# Mutating a minibinder against a bacterial periplasmic heavy metal sensor

The target is a bacterial periplasmic heavy metal sensor.

Target sequence: MKLGSIHSVLFVAAALVCWAQAPPAPEALQEAGAAWKQAKQRLERWKILRLLEELRLDESTGSQFLARYTVYNRRIDSLLQQLDNTAQRLALALQNPTSPEERQRSLQEMLRQQKELLQLLQHRTEALRPLLSEEQFARYILFEYRFPREVERAVFRHLHRFPKRQQKP

Starting binder: MDDIDDALEIFFDKVKKFKKDGNGPAALFLVMKFLRFLMASGGPLSRKRLSKIADALIDYVEKD

Folding the sequences together gives this model.
């Protein structure tokens, strides 16, 4: 059995559980949250600019597209925060095997939230479709499919560019 | 802004800074948020690809 992938996911969940049981100082949590907002804003701005370039929308249609896209992205972000909170509850329940009811409840809630995420992504697509020609819609679908793969490639390029290992003195 | 490497620079700068400051929990928090952002990006990201990204970033954060 390959445990590396499962271990990495469980490790992230365990780190979240540690934060829930012994949360970091409020100052540290605030600093990390601000850092994420800044990094996310940069990534989203890049993604949106590339998307608008790909679709070649006129100014009026582009403005409507961006407004709808942003509203749905905000709703998706809220759902992801809920999913994260539910994952923390499930991780805690897995550490305390004497509470099978909470484990089952948090598991079922997590599955429901994952289904809602898929539906919300579909609703975003449906809300954007009327603004696009058939060709533009195909370009939108393909762009969204490719985006995470481009991010993956860039992550590995960046990790290979990190400073050299410390050399012995 | 013309490539994705520039767009990721802030993310990696913040992860590196938290790591350099000895704040592993903050660095892992950023990595977790980034992975969830990828999960919500609208296209399918295979579990294999997501796990590969997660392993690489976690290894980076935990490496001295």
């Amino acid at each position: 059995m390959k445990l590396g992938s499962i271990h990495s996911v469980l490790f992230v969940a365990a780190a979240l559980v540690c934060w829930a049981q012994a949360p970091p100082a409020p100052e540290a949590l605030q600093e990390a949250g601000a850092a994420w907002k800044q990094a996310k804003q940069r990534l989203e701005r890049w993604k949106i600019l590339r998307l608008l370039e790909e679709l070649r929308l006129d100014e009026s249609t582009g403005s409507q597209f961006l407004a709808r896209y942003t509203v749905y992205n905000r709703r998706i972000d809220s759902l992801l925060q809920q999913l994260d909170n539910t994952a923390q509850r499930l991780a805690l329940a897995l550490q305390n095997p004497t509470s099978p009811e909470e484990r089952q409840r948090s598991l079922q809630e997590m599955l429901r939230q994952q289904k809602e995420l898929l539906q919300l992504l579909q609703h975003r697509t449906e809300a954007l479709r009327p603004l696009l020609s058939e060709e533009q819609f195909a370009r939108y679908i393909l762009f969204e499919y490719r985006f995470p793969r481009e991010v993956e490639r860039a992550v590995f390029r960046h990790l290979h560019r990190f400073p050299k290992r410390q050399q012995k003195p | 802004m013309d490539d994705i490497d520039d767009a990721l620079e802030i993310f990696f700068d913040k992860v590196k800074k938290f790591k350099k400051d000895g704040n592993g929990p903050a660095a892992l928090f950023l990595v977790m948020k980034f992975l969830r952002f990828l999960m919500a990006s609208g296209g399918p990201l295979s579990r294999k690809r997501l796990s590969k990204i997660a392993d690489a970033l976690i290894d980076y954060v935990e490496k001295d």

All structures and binding effects here come from computation, with no measurement behind them.

## Helix 1 and the start of helix 2

The first design is D5→E + A26→Q. Binder D5, in helix 1, forms a salt bridge with target R157, while A26, in helix 2, only grazes target A32. Predicted affinity increases, and this becomes the running best. E5 keeps the bridge and reaches target A154, and Q26 rests against target A28 and A32. Extra reach probably helps, though either mutation could be responsible.

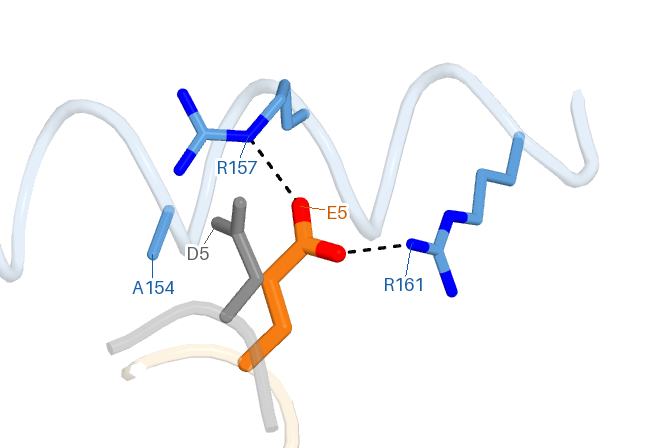
D5→E near target A154, R157 and R161, with the old side chain in gray, the new one in orange and target residues in blue. Each close-up shows one of several predicted models, with close polar atoms joined by dashes; the description keeps to bonds found in a majority of the models.

Next comes I10→D, at a helix 1 residue that lies against target Q38, A39 and R42. This design is expected to be a weaker binder and is dropped. Of those partners, D10 retains only R42. A nearby arginine might seem to suit aspartate, but the short, charged side chain likely cannot replace isoleucine's nonpolar surface.

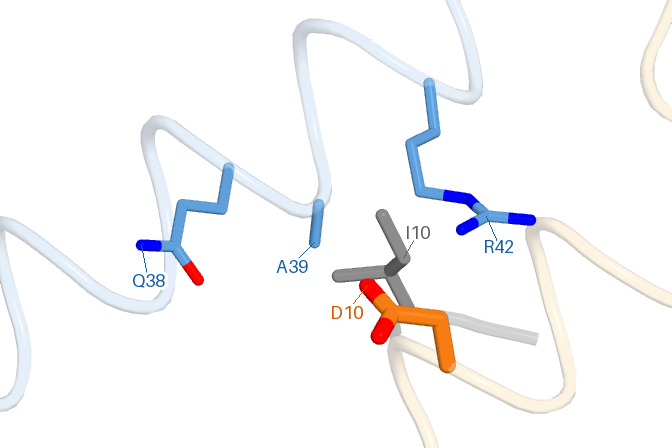
I10→D with target Q38, A39 and R42.

In K14→Y + Q26→S, the helix 1 lysine touches target A35 and hydrogen-bonds to Q38, and the glutamine covers target A28 and A32. Predicted affinity is essentially unchanged, so the running best stays. Y14 reproduces the lysine's contacts, suggesting that a positive charge is dispensable here. S26 only skims the alanines, with no evident net cost in this pairing.

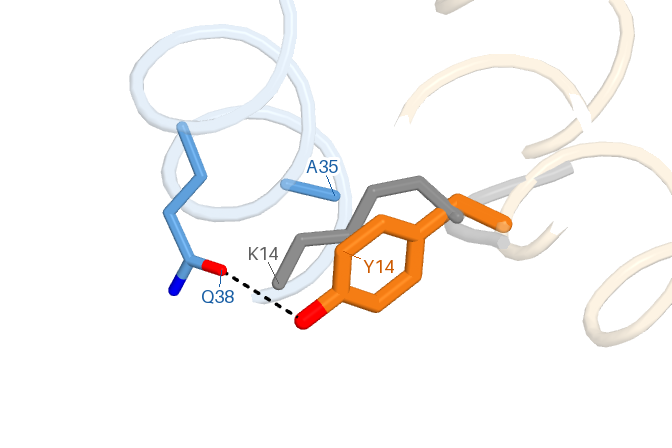
K14→Y beside target A35 and Q38.

## The start of helix 3 and the N-terminal region

R49→T alters a helix 3 arginine that forms a salt bridge with target E152 but also sits near the positively charged target R149. The result is expected to be a stronger binder and becomes the running best. T49 nestles against target P148, R149 and E152, and binder F34 and L38 pick up target L43 and F147, respectively. Relief of charge repulsion, together with a compact fit, plausibly outweighs the lost bridge.

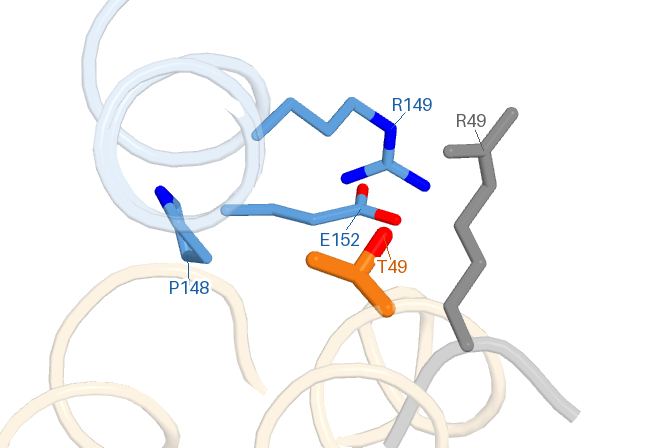
R49→T among target P148, R149 and E152.

D2→E + I4→L moves to the N-terminus. Binder D2, in a loop, has a backbone hydrogen bond with target W46, and I4, in helix 1, contacts target W46, E150, V151 and A154. Predicted affinity holds about steady, and neither mutation is kept. E2 adds a salt bridge to target R42 and leans on W46, while L4 keeps the isoleucine's partners. A bridge from a chain end may be too mobile to contribute much.

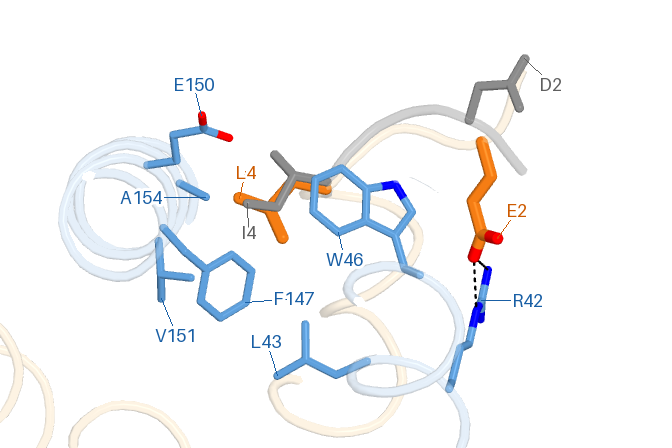
D2→E + I4→L near target R42, W46, E150, V151 and A154.

I4→L is then tried alone, against the same patch of target W46, E150, V151 and A154. The design is expected to bind about as well as the running best, which stays. Leucine touches the same residues, so this site appears to accept either branching pattern in a hydrophobic side chain of this size.

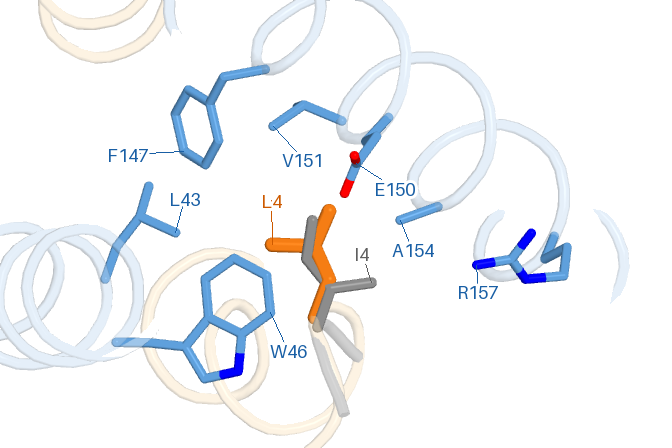
I4→L against target W46, E150, V151 and A154.

A7→Q + T49→M lengthens two side chains. Binder A7, in helix 1, sits against target L43 and W46, and T49 meets target P148, R149 and E152. Predicted affinity decreases sharply, and the pair is discarded. Q7 hydrogen-bonds to target R42 and keeps W46 but loses L43, while M49 retains the threonine's partners. Binder F34 also loses target L43, and L38 loses F147. Added bulk may be disturbing the hydrophobic core of the interface, although the two mutations cannot be separated.

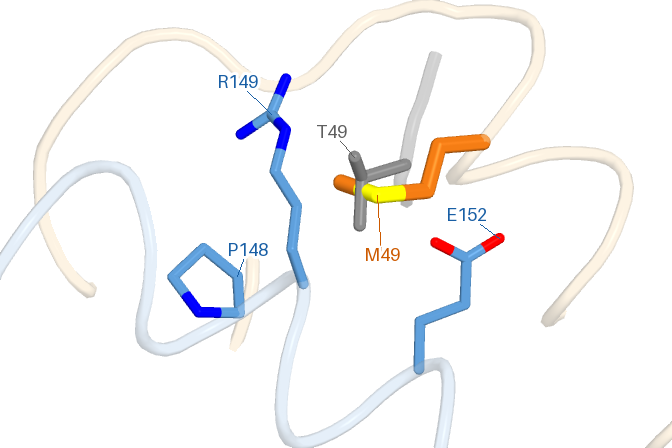
T49→M beside target P148, R149 and E152.

## Helix 2 and the neighboring face of helix 1

R36→A + G42→M changes the later part of helix 2. Binder R36 lies against target L80 and forms a salt bridge with D84, whereas G42, at the helix end, is only marginally in contact with target E144 and P148. This is expected to be a weaker binder, so it is set aside. A36 makes little contact, M42 presses against target P148, and binder F34 loses target V155. Lost surface at 36, crowding at 42, or both could be the cause.

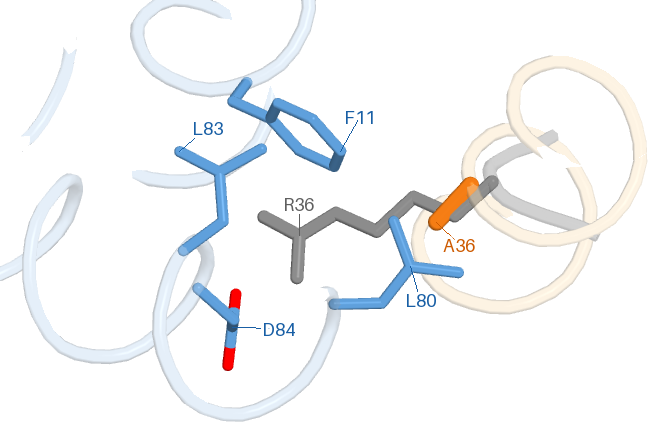
R36→A near target F11, L80, L83 and D84.

In F11→Y + S41→D, binder F11 in helix 1 just brushes target W36 and A39. Binder S41, in helix 2, hydrogen-bonds to target K47 and to both the side chain and backbone of E144, and touches P148. Predicted affinity decreases, and the running best stands. Y11 engages target W36 and A39 more fully. D41 keeps a backbone hydrogen bond with target K47 and meets N73, but loses E144 and lies near the negatively charged E44. Replacing a hydrogen-bond donor with an acid among glutamates is a likely cost, though it is not tested alone.

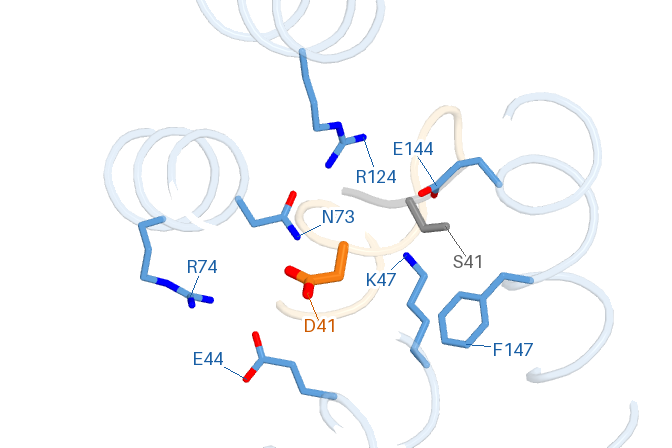
S41→D near target E44, K47, N73 and E144.

Q26→N + L35→V shortens two helix 2 residues, the first resting on target A28 and A32 and the second scarcely reaching target F11. Predicted affinity shows no real change, and the pair is not adopted. N26 keeps both alanines and hydrogen-bonds to the backbone of target A28, while V35 has no consistent partner. Both positions seem to tolerate modest trimming.

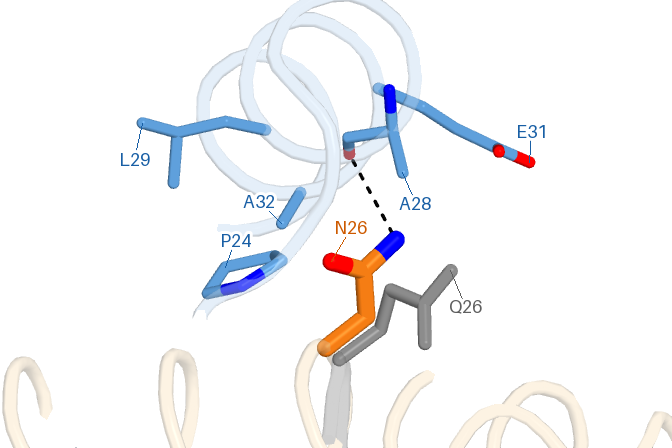
Q26→N next to target A28 and A32.

F18→Y + F37→I replaces two phenylalanines. Binder F18, in helix 1, covers target E31, A32 and A35, and F37, in helix 2, reaches target W36, K40, L43, E44 and F147. The design is expected to be a much weaker binder and is dropped. No reliable bound structure emerges, so its contacts cannot be read. Isoleucine may fail to fill the broad site that the F37 ring occupies, but the added hydroxyl at 18 could also contribute.

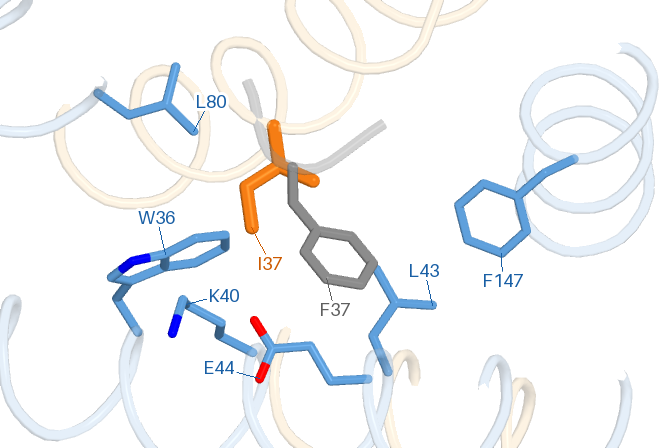
F37→I with target W36, K40, L43, E44 and F147.

G42→S is a single mutation at the glycine ending helix 2, which lightly touches target E144 and P148. Predicted affinity decreases, so glycine stays. S42 contacts target P148, but binder S41 loses its hydrogen bonds to target E144 and binder F34 loses target V155. The M42 design shares both the P148 contact and the V155 loss. This suggests that the turn has little room for a side chain, or needs a backbone shape that glycine adopts most easily.

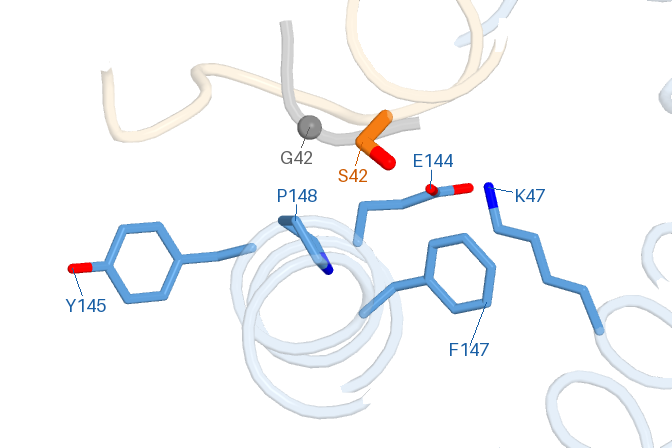
G42→S near target E144 and P148.

R36→L + M39→S removes the arginine that contacts target L80 and D84, along with a helix 2 methionine lying against target L117. Expected binding strength is about level, leaving the running best in place. L36 gives up the salt bridge but touches target F11 and L80, and S39 trades target L117 for F11. The bridge to D84 therefore looks replaceable, perhaps by nonpolar contact.

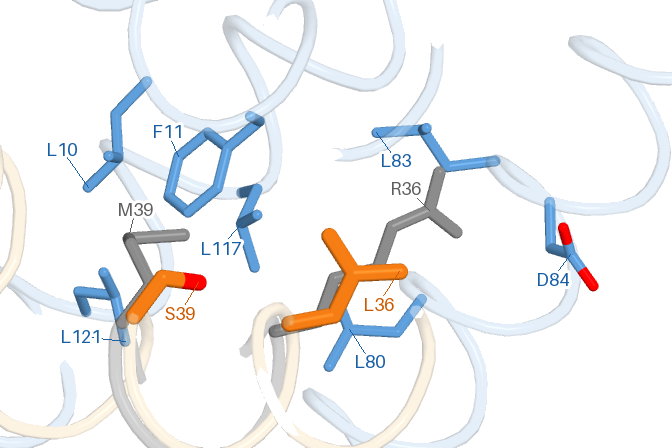
R36→L + M39→S near target F11, L80, D84 and L117.

## Helix 1 and the middle of helix 2

E5→K + E9→D changes two acidic residues in helix 1. In the running best, E5 forms salt bridges with target R157 and R161, while E9 has no lasting partner. The outcome is expected to be a weaker binder and is not carried forward. K5 holds no stable contact, and D9 only grazes target H158. The charge reversal is the likelier cause, since it removes the bridges and places a positive residue near arginines.

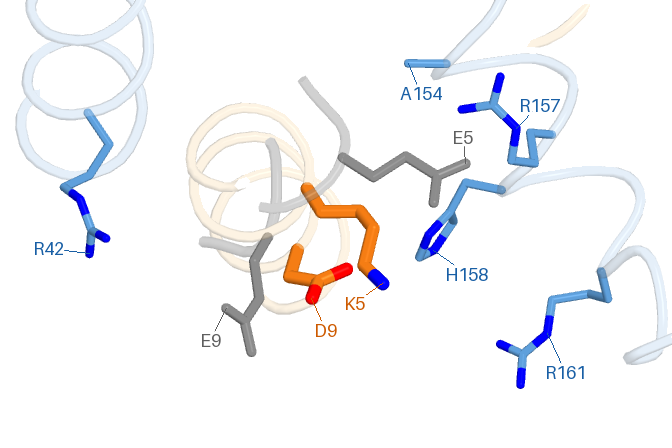
E5→K + E9→D near target R157, H158 and R161.

I10→D returns, now in the running best that carries T49, where the isoleucine still meets target Q38, A39 and R42. Predicted affinity decreases steeply, and I10 stays. The binder shifts on the target, and D10 is left with a hydrogen bond to the backbone of target A39. Binder F34 loses target V155, and S41 loses a hydrogen bond to target E144. The isoleucine's bulk probably helps hold the whole binder in register.

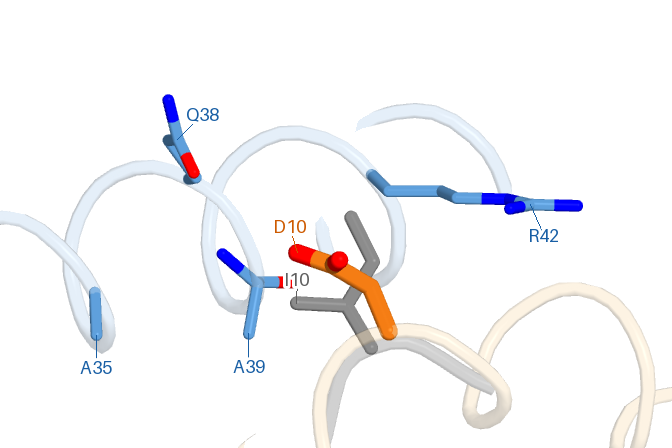
I10→D with target A35, Q38, A39 and R42.

K33→Q replaces a helix 2 lysine that lies along target W36, hydrogen-bonds to Q81 and forms a salt bridge with D84. Predicted affinity stays roughly where it was, and the mutation is not kept. Q33 retains only target W36, which suggests that the lysine's polar contacts add little net benefit.

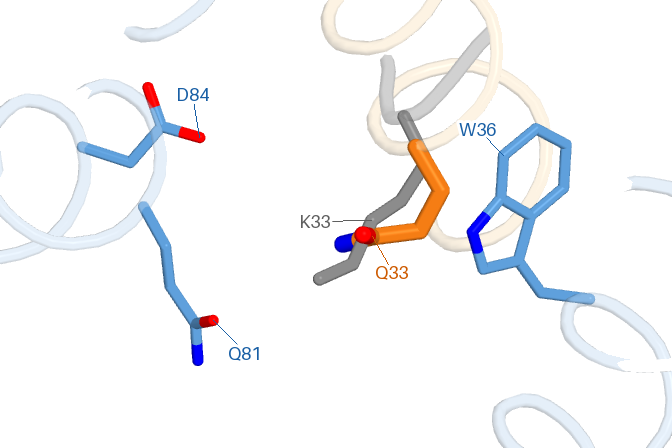
K33→Q near target W36, Q81 and D84.

## The whole interface

The best design overall carries D5→E + A26→Q + R49→T. It is expected to be a much stronger binder than the starting design, and its interface is modelled with confidence.

Final binder: MDDIEDALEIFFDKVKKFKKDGNGPQALFLVMKFLRFLMASGGPLSRKTLSKIADALIDYVEKD

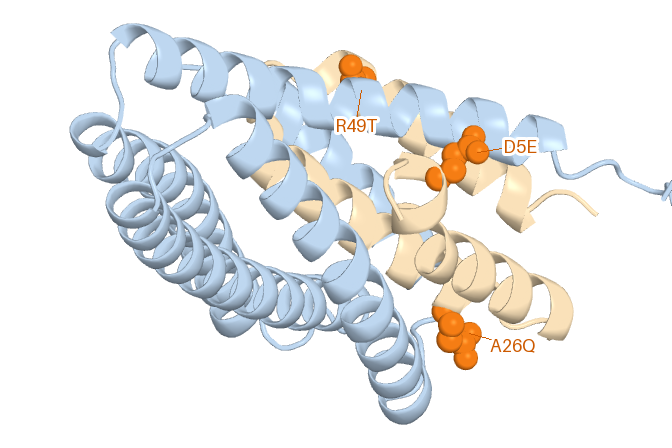
The final complex, with the target in pale blue, the binder in pale orange and the side chains that differ from the start as orange spheres.

The predictions favor a well-fitted hydrophobic core. Binder I4, A7, L8, F34, F37 and L38 cover the target surface around W36, L43, W46, F147 and V151, and binder F18 covers target A32 and A35. Leucine serves as well as isoleucine at 4, and position 10 favors isoleucine over aspartate. Keeping both F18 and F37 is the safer choice, although they are only changed together. Binder F12, A56, L57 and Y60 extend the nonpolar contact along target V155 to F162, but remain untested.

Around that core, the predictions favor an acid at binder position 5, facing target R157 and R161, and compact, neutral threonine at 49, beside target P148 and R149. At the end of helix 2, they favor keeping the S41 hydroxyl and the glycine at 42. Binder positions 14, 26, 33 and 36 look more forgiving, and salt bridges to target D84 appear optional.

The predictions argue against aspartate at 10, serine at 42 and arginine at 49. With less certainty, because these come from paired mutations, they also disfavor lysine at 5, an acid at 41, and extra bulk at 7 and 49.